A methionine sits at the end of a helix on arsenate reductase from Vibrionaceae, with aromatic side chains nearby and charged ones around the edges of the site. That surface is the target for a 64-residue helical minibinder.

Target sequence: MKILFICRHNSCRSILAEAIAKRFLPDRFEVRSAGSEPLGELHPYISNYIEAMGLFPCDFRSKSWEELTDYHPDIVISVCDQQHGEACPNWLADGIRVNWDINNPLEDSVSQQEFDELCHKASASLKQRIDKLSGYYFENMERDEIIRALENLHDR

Starting binder: GLSPEERLELLERRFRSYLTAMKRLIEDFYADAGGPTEEEQRRADERAEKQLREIEEARRAAQQ

Predicted structure:
């Protein structure tokens, strides 16, 4: 099962989602992230947060979804605004597309400490959804069942 | 006002308080997994120790 997390810049939220998913999803899942307008580097606040949490199991890189022509994800998850999920090209997203509404910790942060607190809330939300996702075996499910399951992961 | 040494001592206390808060966030985040792995904990600890050493060195340099 191939998952792609996307946002505009691939420098904060989609990187965080990839880091958490790689740590907690079983090996039957492959996980990558990308952006529609990648910055080419991670934001320093998220890099510092990931390192402080010990979530550095692999190298993360800000990259365009145009670099992933061979990946063919089964599920595409937008972790930023809905417009980026809708802008995902059909050649990339032959699979299922959903949007997870994750707050942007950068918009309200004026310091690393404030970022860490807001980012931790985003991390908890992502982890809750990722933990539920890990319980599914999608190969035996119809497309409509998969979409409903992924939409029901959105929790309060 | 505070002397340069007193300012660095205050910075160190604030950083140690920050590390205590971060340790709590780590414990909360990994609670369902039975805690962080030894490697995850070691990375976090090494980063924190490096930053404290840098503050302590700056403090000593500011004295002389």
């Amino acid at each position: 099962m191939k998952i792609l997390f996307i946002c505009r810049h691939n420098s904060c939220r989609s990187i965080l989602a990839e880091a958490i998913a790689k740590r907690f999803l079983p090996d039957r899942f492959e996980v990558r992230s990308a952006g529609s307008e990648p910055l080419g580097e991670l934001h320093p606040y998220i890099s510092n947060y990931i390192e402080a949490m010990g979530l550095f199991p692999c190298d993360f890189r800000s990259k365009s979804w145009e670099e992933l022509t061979d990946y063919h994800p089964d599920i595409v998850i937008s972790v930023c605004d809905q417009q980026h999920g809708e802008a995902c090209p059909n050649w990339l997203a032959d699979g299922i597309r959903v949007n997870w509404d994750i707050n942007n910790p950068l918009e309200d942060s004026v310091s690393q400490q404030e970022f860490d607190e807001l980012c931790h809330k985003a991390s908890a939300s992502l982890k809750q959804r990722i933990d539920k996702l890990s319980g599914y075996y999608f190969e035996n499910m119809e497309r409509d069942e998969i979409i409903r399951a992924l939409e029901n992961l959105h929790d309060r | 006002g505070l002397s340069p040494e007193e300012r660095l001592e205050l910075l160190e206390r604030r950083f140690r308080s920050y590390l205590t808060a971060m340790k709590r966030l780590i414990e909360d985040f990994y609670a369902d997994a039975g805690g962080p792995t030894e490697e995850e904990q070691r990375r976090a600890d090494e980063r924190a120790e490096k930053q404290l050493r840098e503050i302590e060195e700056a403090r000593r340099a500011a004295q002389q």

All the structures and outcomes here come from computation, not from measurement. Each trial makes one or two swaps in the binder and is compared with the baseline, the best design up to that point.

The first trial is p.Arg47Ala, on the binder's second helix, where the arginine hydrogen-bonds to target Asn48, pairs with Glu51 and touches Ala52. The calculation favors the swap, and it enters the baseline. Alanine still rests against target Glu51 and Ala52, so the long arginine's polar links may not repay the cost of holding it in place.

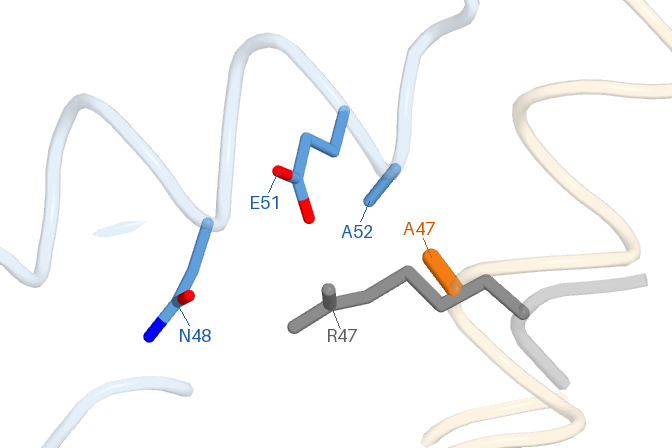
The p.Arg47Ala swap, with the old side chain gray, the new one orange, and target Asn48, Glu51 and Ala52 blue. Each close-up shows one of several predicted models, with close polar atoms joined by dashes; the discussion ignores those that don't recur across predictions.

On the same helix, p.Glu40Lys replaces a glutamate that forms a salt bridge with target Arg23 and touches Gly54. This is strongly disfavored. No reliable pose emerges, plausibly because one positive charge now faces another.

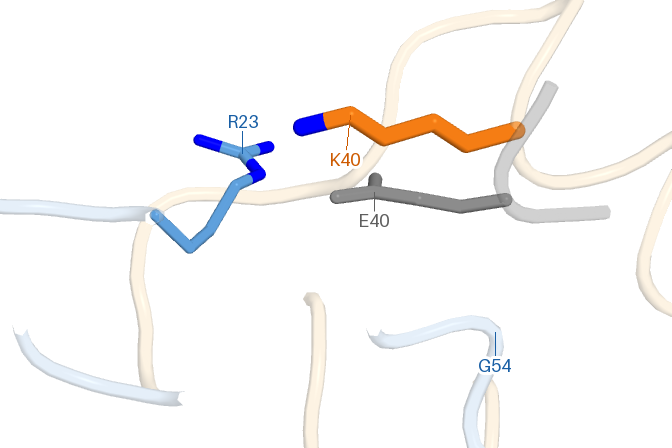
The p.Glu40Lys variant laid onto the earlier pose, beside target Arg23 and Gly54.

Next, p.Ile26Tyr comes with p.Arg43Val. The isoleucine leans on target Met53, while the arginine bonds to the backbone of target Gly54 and lies against Phe56. The calculation comes down heavily against the pair. Without a dependable model of the complex, neither swap can be singled out.

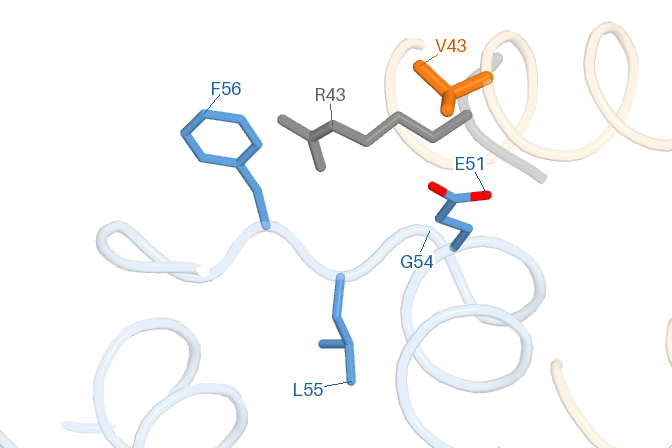
The p.Arg43Val swap on the earlier pose, near target Gly54, Leu55 and Phe56.

The fourth trial combines p.Met22Arg, on the first helix against target Ala52 and Met53, with p.Ala33Asp, at a loop position that grazes target Arg23 and Phe24. The pair is favored, and both are carried forward. Binder Asp33 forms a salt bridge with target Arg23, and Arg22 stays against target Ala52. The pose also shifts, bringing binder Arg14 to target Asn48 and binder Ser17 to target Gln112. Either the charge pair or the new seating could account for the gain.

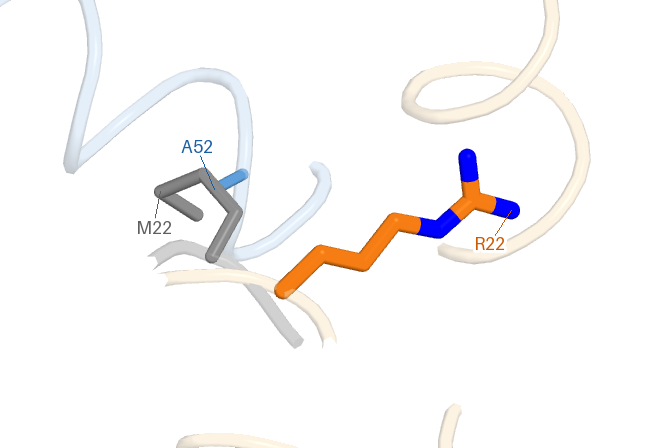
The p.Met22Arg swap beside target Ala52, with the old binder laid onto the new pose.

Then p.Arg22Met restores the methionine beside target Ala52, while p.Asp28Glu lengthens an acid that hydrogen-bonds to target His120. The calculation disfavors this version. The histidine bond survives, but the pose moves and binder Arg14 and Ser17 lose their recent links, which suggests that position 22 influences how the helix sits.

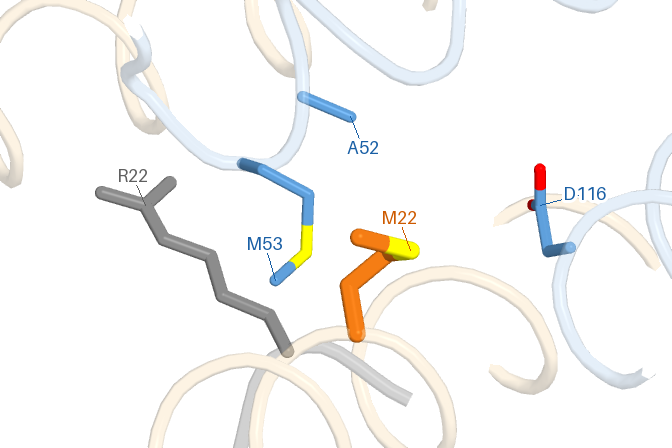
The p.Arg22Met swap near target Ala52, Met53 and Asp116, with the old binder laid onto the new pose.

With p.Ala21Phe, a ring replaces a methyl group on the first helix that touches target Tyr49. It is disfavored by a wide margin. Phenylalanine reaches target Ala52, Asp116 and His120 as well, yet the binder's bonds to Asn48 and Gln112 disappear. Extra bulk here probably keeps the rest of the helix from settling.

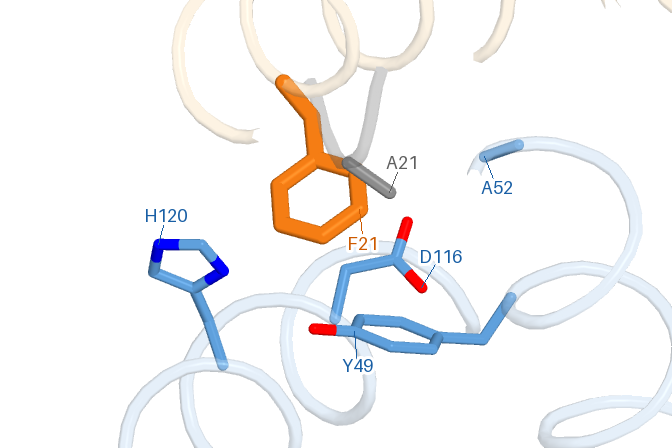
The p.Ala21Phe swap among target Tyr49, Ala52, Asp116 and His120.

The seventh trial pairs p.Arg24Leu with p.Gln51Met. The arginine makes a salt bridge with target Glu117 and lies on His120, and the glutamine hydrogen-bonds to target Asn48. The calculation strongly disfavors the result. Leucine keeps the histidine contact, but neither greasy replacement can make its predecessor's polar link, a likely source of the loss.

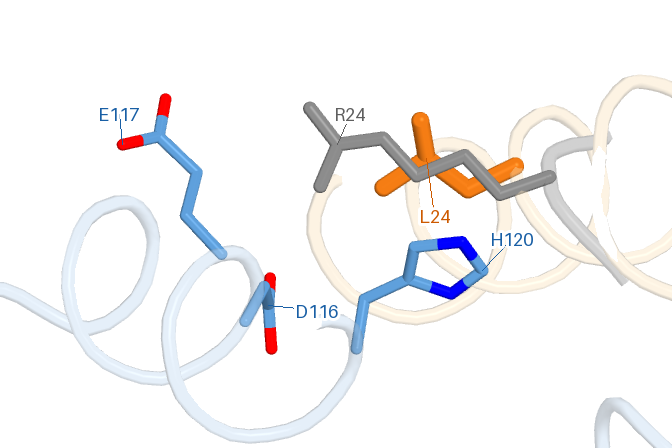
The p.Arg24Leu swap beside target Asp116, Glu117 and His120.

Two arginines change in p.Arg14Ser and p.Arg43Tyr. The former has a backbone hydrogen bond with target Asn48, and the latter rests on target Gly54 and Phe56. This variant is heavily disfavored. Tyrosine gains a bond to target Glu51, but serine finds no steady partner, and in the shifted pose binder Ser17 loses its hydrogen bonds. Those losses appear to outweigh the gains.

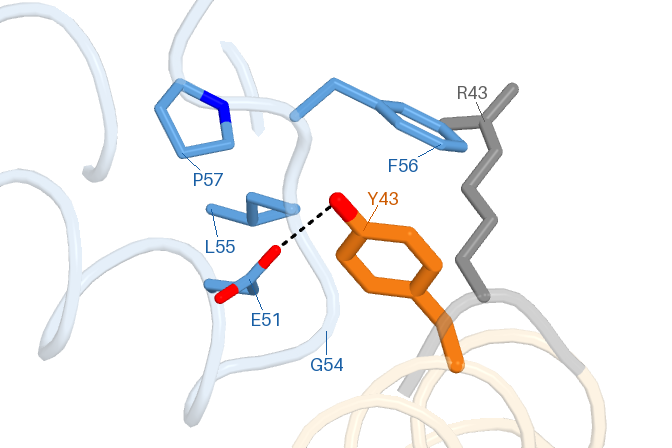
The p.Arg43Tyr swap with target Glu51 and the stretch from Gly54 to Pro57.

On the first helix, p.Ser17Ala removes a hydroxyl bonded to target Gln112 and Asp116, and p.Leu25Met alters a side chain nestled against target Tyr49, Ala52 and Met53. The calculation much prefers the baseline. Alanine makes no lasting contact and methionine turns toward target Glu117 and His120, so both polar and hydrophobic anchoring may suffer.

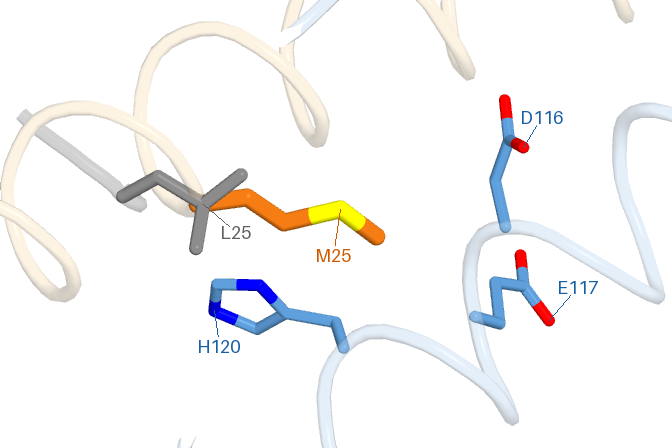
The p.Leu25Met swap near target Asp116, Glu117 and His120, with the old binder laid onto the new pose.

The tenth trial brings p.Ala21Trp, facing target Tyr49, and p.Ala44Phe, where the alanine only brushes target Glu51 and Gly54. Together they are strongly disfavored. Tryptophan bonds to target Tyr49 and His120, and phenylalanine meets Met53 and Gly54, but the binder shifts and lets go of its bonds to Asn48 and Gln112. This echoes the earlier ring at position 21 and again suggests crowding.

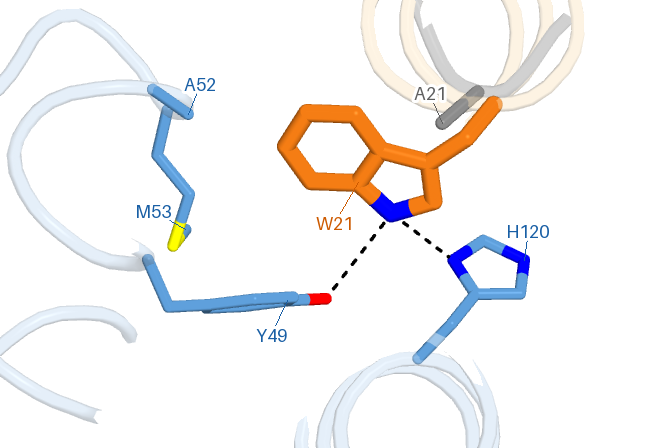
The p.Ala21Trp swap among target Tyr49, Ala52, Met53 and His120, with the old binder laid onto the new pose.

Next, p.Leu25Phe enlarges the leucine lying on target Tyr49, Ala52 and Met53, while p.Glu40Asp shortens the acid paired with target Arg23. The calculation goes sharply against them. Aspartate keeps the salt bridge, but the ring settles on target Phe24 and Met53, and binder Tyr30 loses its bond to the Met53 backbone. Keeping charge and greasiness seems insufficient when the shapes change.

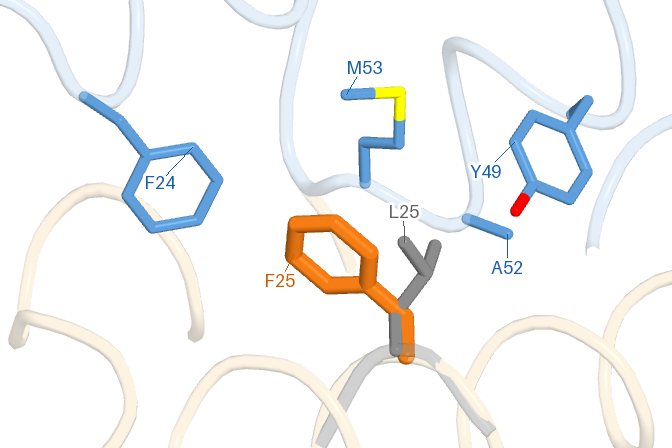
The p.Leu25Phe swap with target Phe24, Tyr49, Ala52 and Met53.

In the twelfth trial, p.Arg24Met replaces the partner of target Glu117 and His120, and p.Gly35Ser changes a loop glycine that skims target Arg23. The pair is disfavored by a large margin. Like leucine before it, methionine holds the histidine but gives up the salt bridge. The serine has no steady contact, though it might strain the loop.

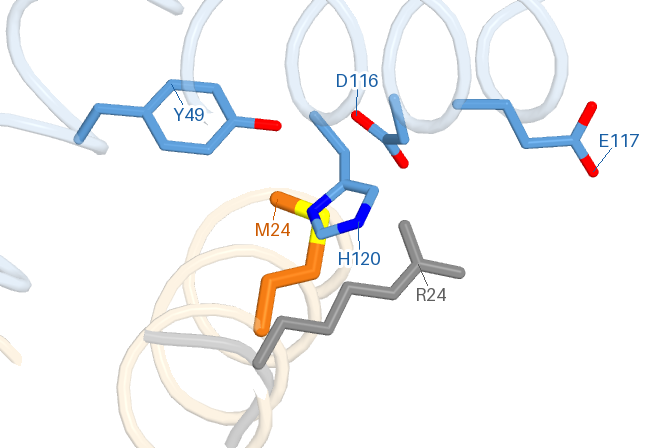
The p.Arg24Met swap near target Tyr49, Asp116, Glu117 and His120.

Now p.Tyr18Phe takes the hydroxyl off a ring lying on target Asn48, Glu51 and Ala52, and p.Asp33Ala removes the loop's salt bridge to target Arg23. The calculation favors the combination, which becomes the baseline. Phenylalanine keeps the same neighbors, while alanine hardly reaches target Phe24. The contacts don't explain the gain, but the loop's salt bridge appears dispensable.

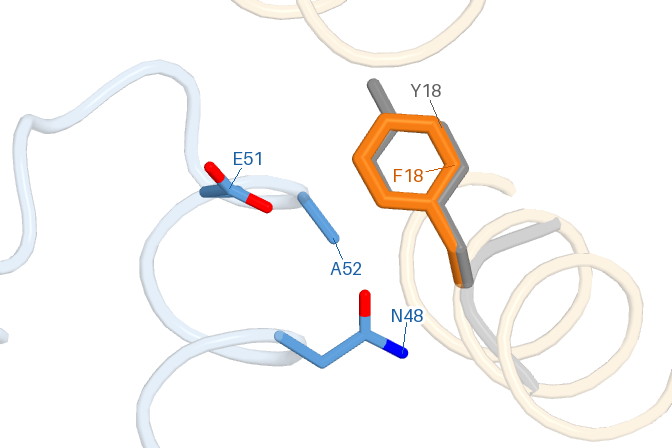
The p.Tyr18Phe swap against target Asn48, Glu51 and Ala52.

The swaps p.Arg14Ala and p.Arg43Gly trim one arginine at target Asn48 and another at target Gly54 and Phe56. They are strongly disfavored. Both positions largely lose touch with the target, and binder Ser17 loses its bonds too, as it did when these arginines last changed together. One or both may steady the pose.

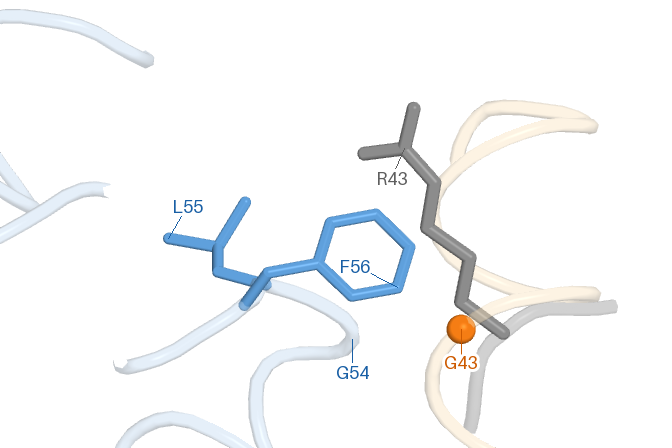
The p.Arg43Gly swap beside target Gly54, Leu55 and Phe56.

On its own, p.Glu40Gln puts a neutral amide of similar size in place of the acid facing target Arg23 and Gly54. The calculation heavily disfavors it. As with lysine, no trustworthy pose is found, which points to the negative charge as the important feature.

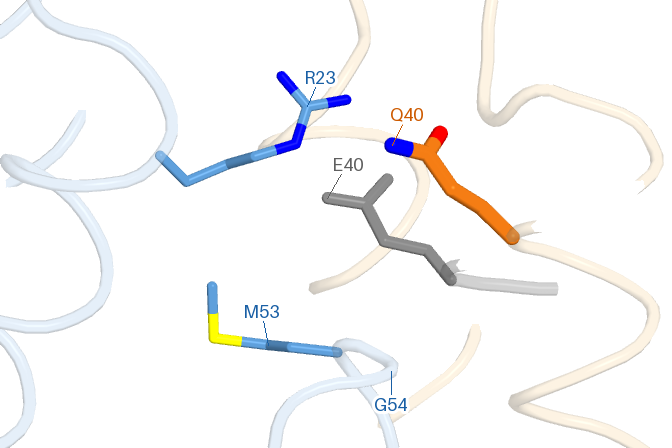
The p.Glu40Gln variant laid onto the earlier pose, near target Arg23, Met53 and Gly54.

Early in the first helix, p.Arg13Lys changes a side chain that touches target Gln112. The calculation is about indifferent, so the baseline stays. Lysine only grazes the glutamine, suggesting that this contact contributes little.

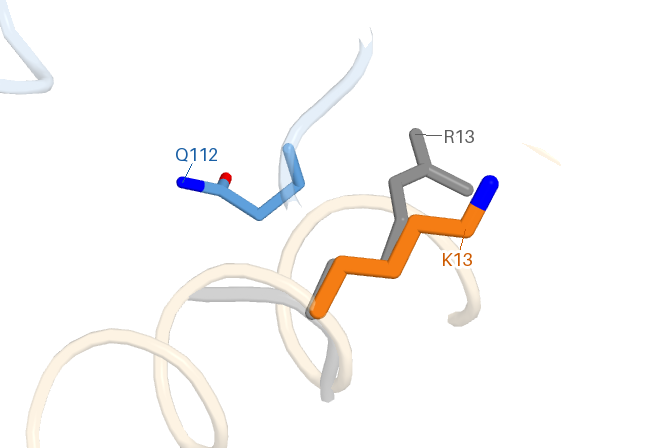
The p.Arg13Lys swap beside target Gln112.

With p.Ala47Ser, a hydroxyl is added to the alanine resting on target Glu51. The outcome is essentially a tie, and alanine is kept. Serine makes the same contact, so either small residue seems to fit.

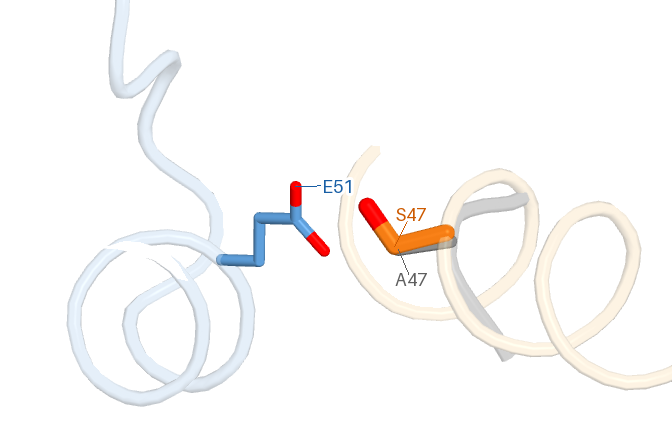
The p.Ala47Ser swap beside target Glu51.

Another trial joins p.Ala21Ser, next to target Tyr49, with p.Phe29Gly, which removes a ring lodged among target Phe24, His120, Ser123, Ala124 and Lys127. The calculation strongly disfavors the pair. No pose can be assigned with confidence. Losing the ring and putting glycine in a helix is a plausible cause, though the serine may share the blame.

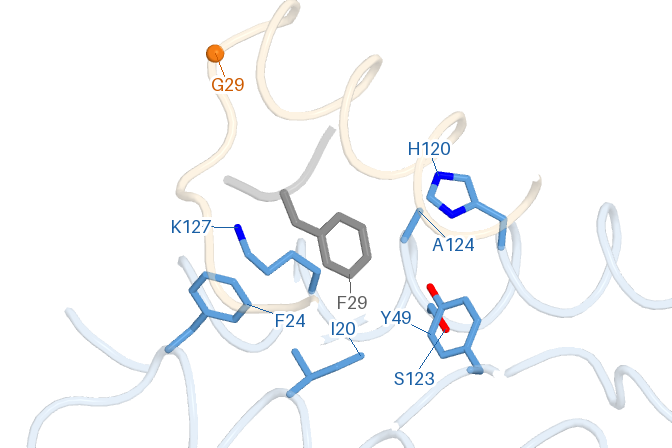
The p.Phe29Gly swap on the earlier pose, near target Phe24, His120, Ser123, Ala124 and Lys127.

The best design overall is the one from trial 13, which the calculation strongly favors over the start. It carries p.Tyr18Phe, p.Met22Arg and p.Arg47Ala, with position 33 back at alanine.

Final binder: GLSPEERLELLERRFRSFLTARKRLIEDFYADAGGPTEEEQRRADEAAEKQLREIEEARRAAQQ

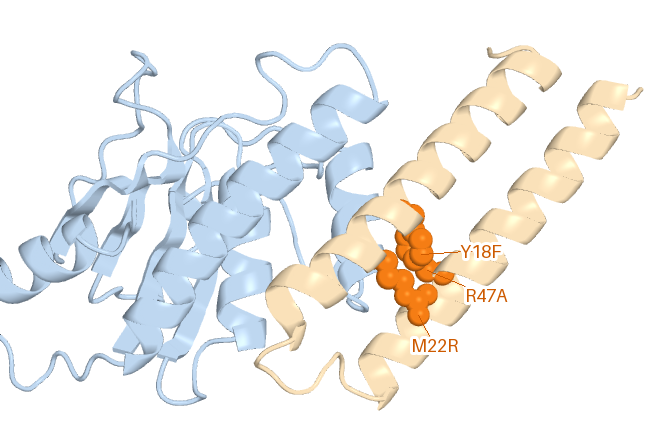
The final complex, with the target pale blue, the binder pale orange, and side chains that differ from the start as orange spheres.

Against this target, the predictions favor a closely fitted hydrophobic face on the binder's first helix. Phe18 lies over target Ala52, a small Ala21 faces target Tyr49, Leu25 meets target Met53, and Phe29 sits between target Phe24 and His120. Binder Tyr30 adds a hydrogen bond to the target backbone.

Around that face they favor matched polar partners, most clearly a negative charge at binder position 40 for target Arg23. Paired swaps give less direct support to Arg24 for target Glu117, Ser17 for target Gln112 and Asp116, and arginines at binder positions 14, 22 and 43. Position 47 does best with a small side chain. The predictions argue against rings at position 21, against neutralizing or reversing the charge at 40, and against gaining local contacts at the expense of the hydrogen bonds along the first helix.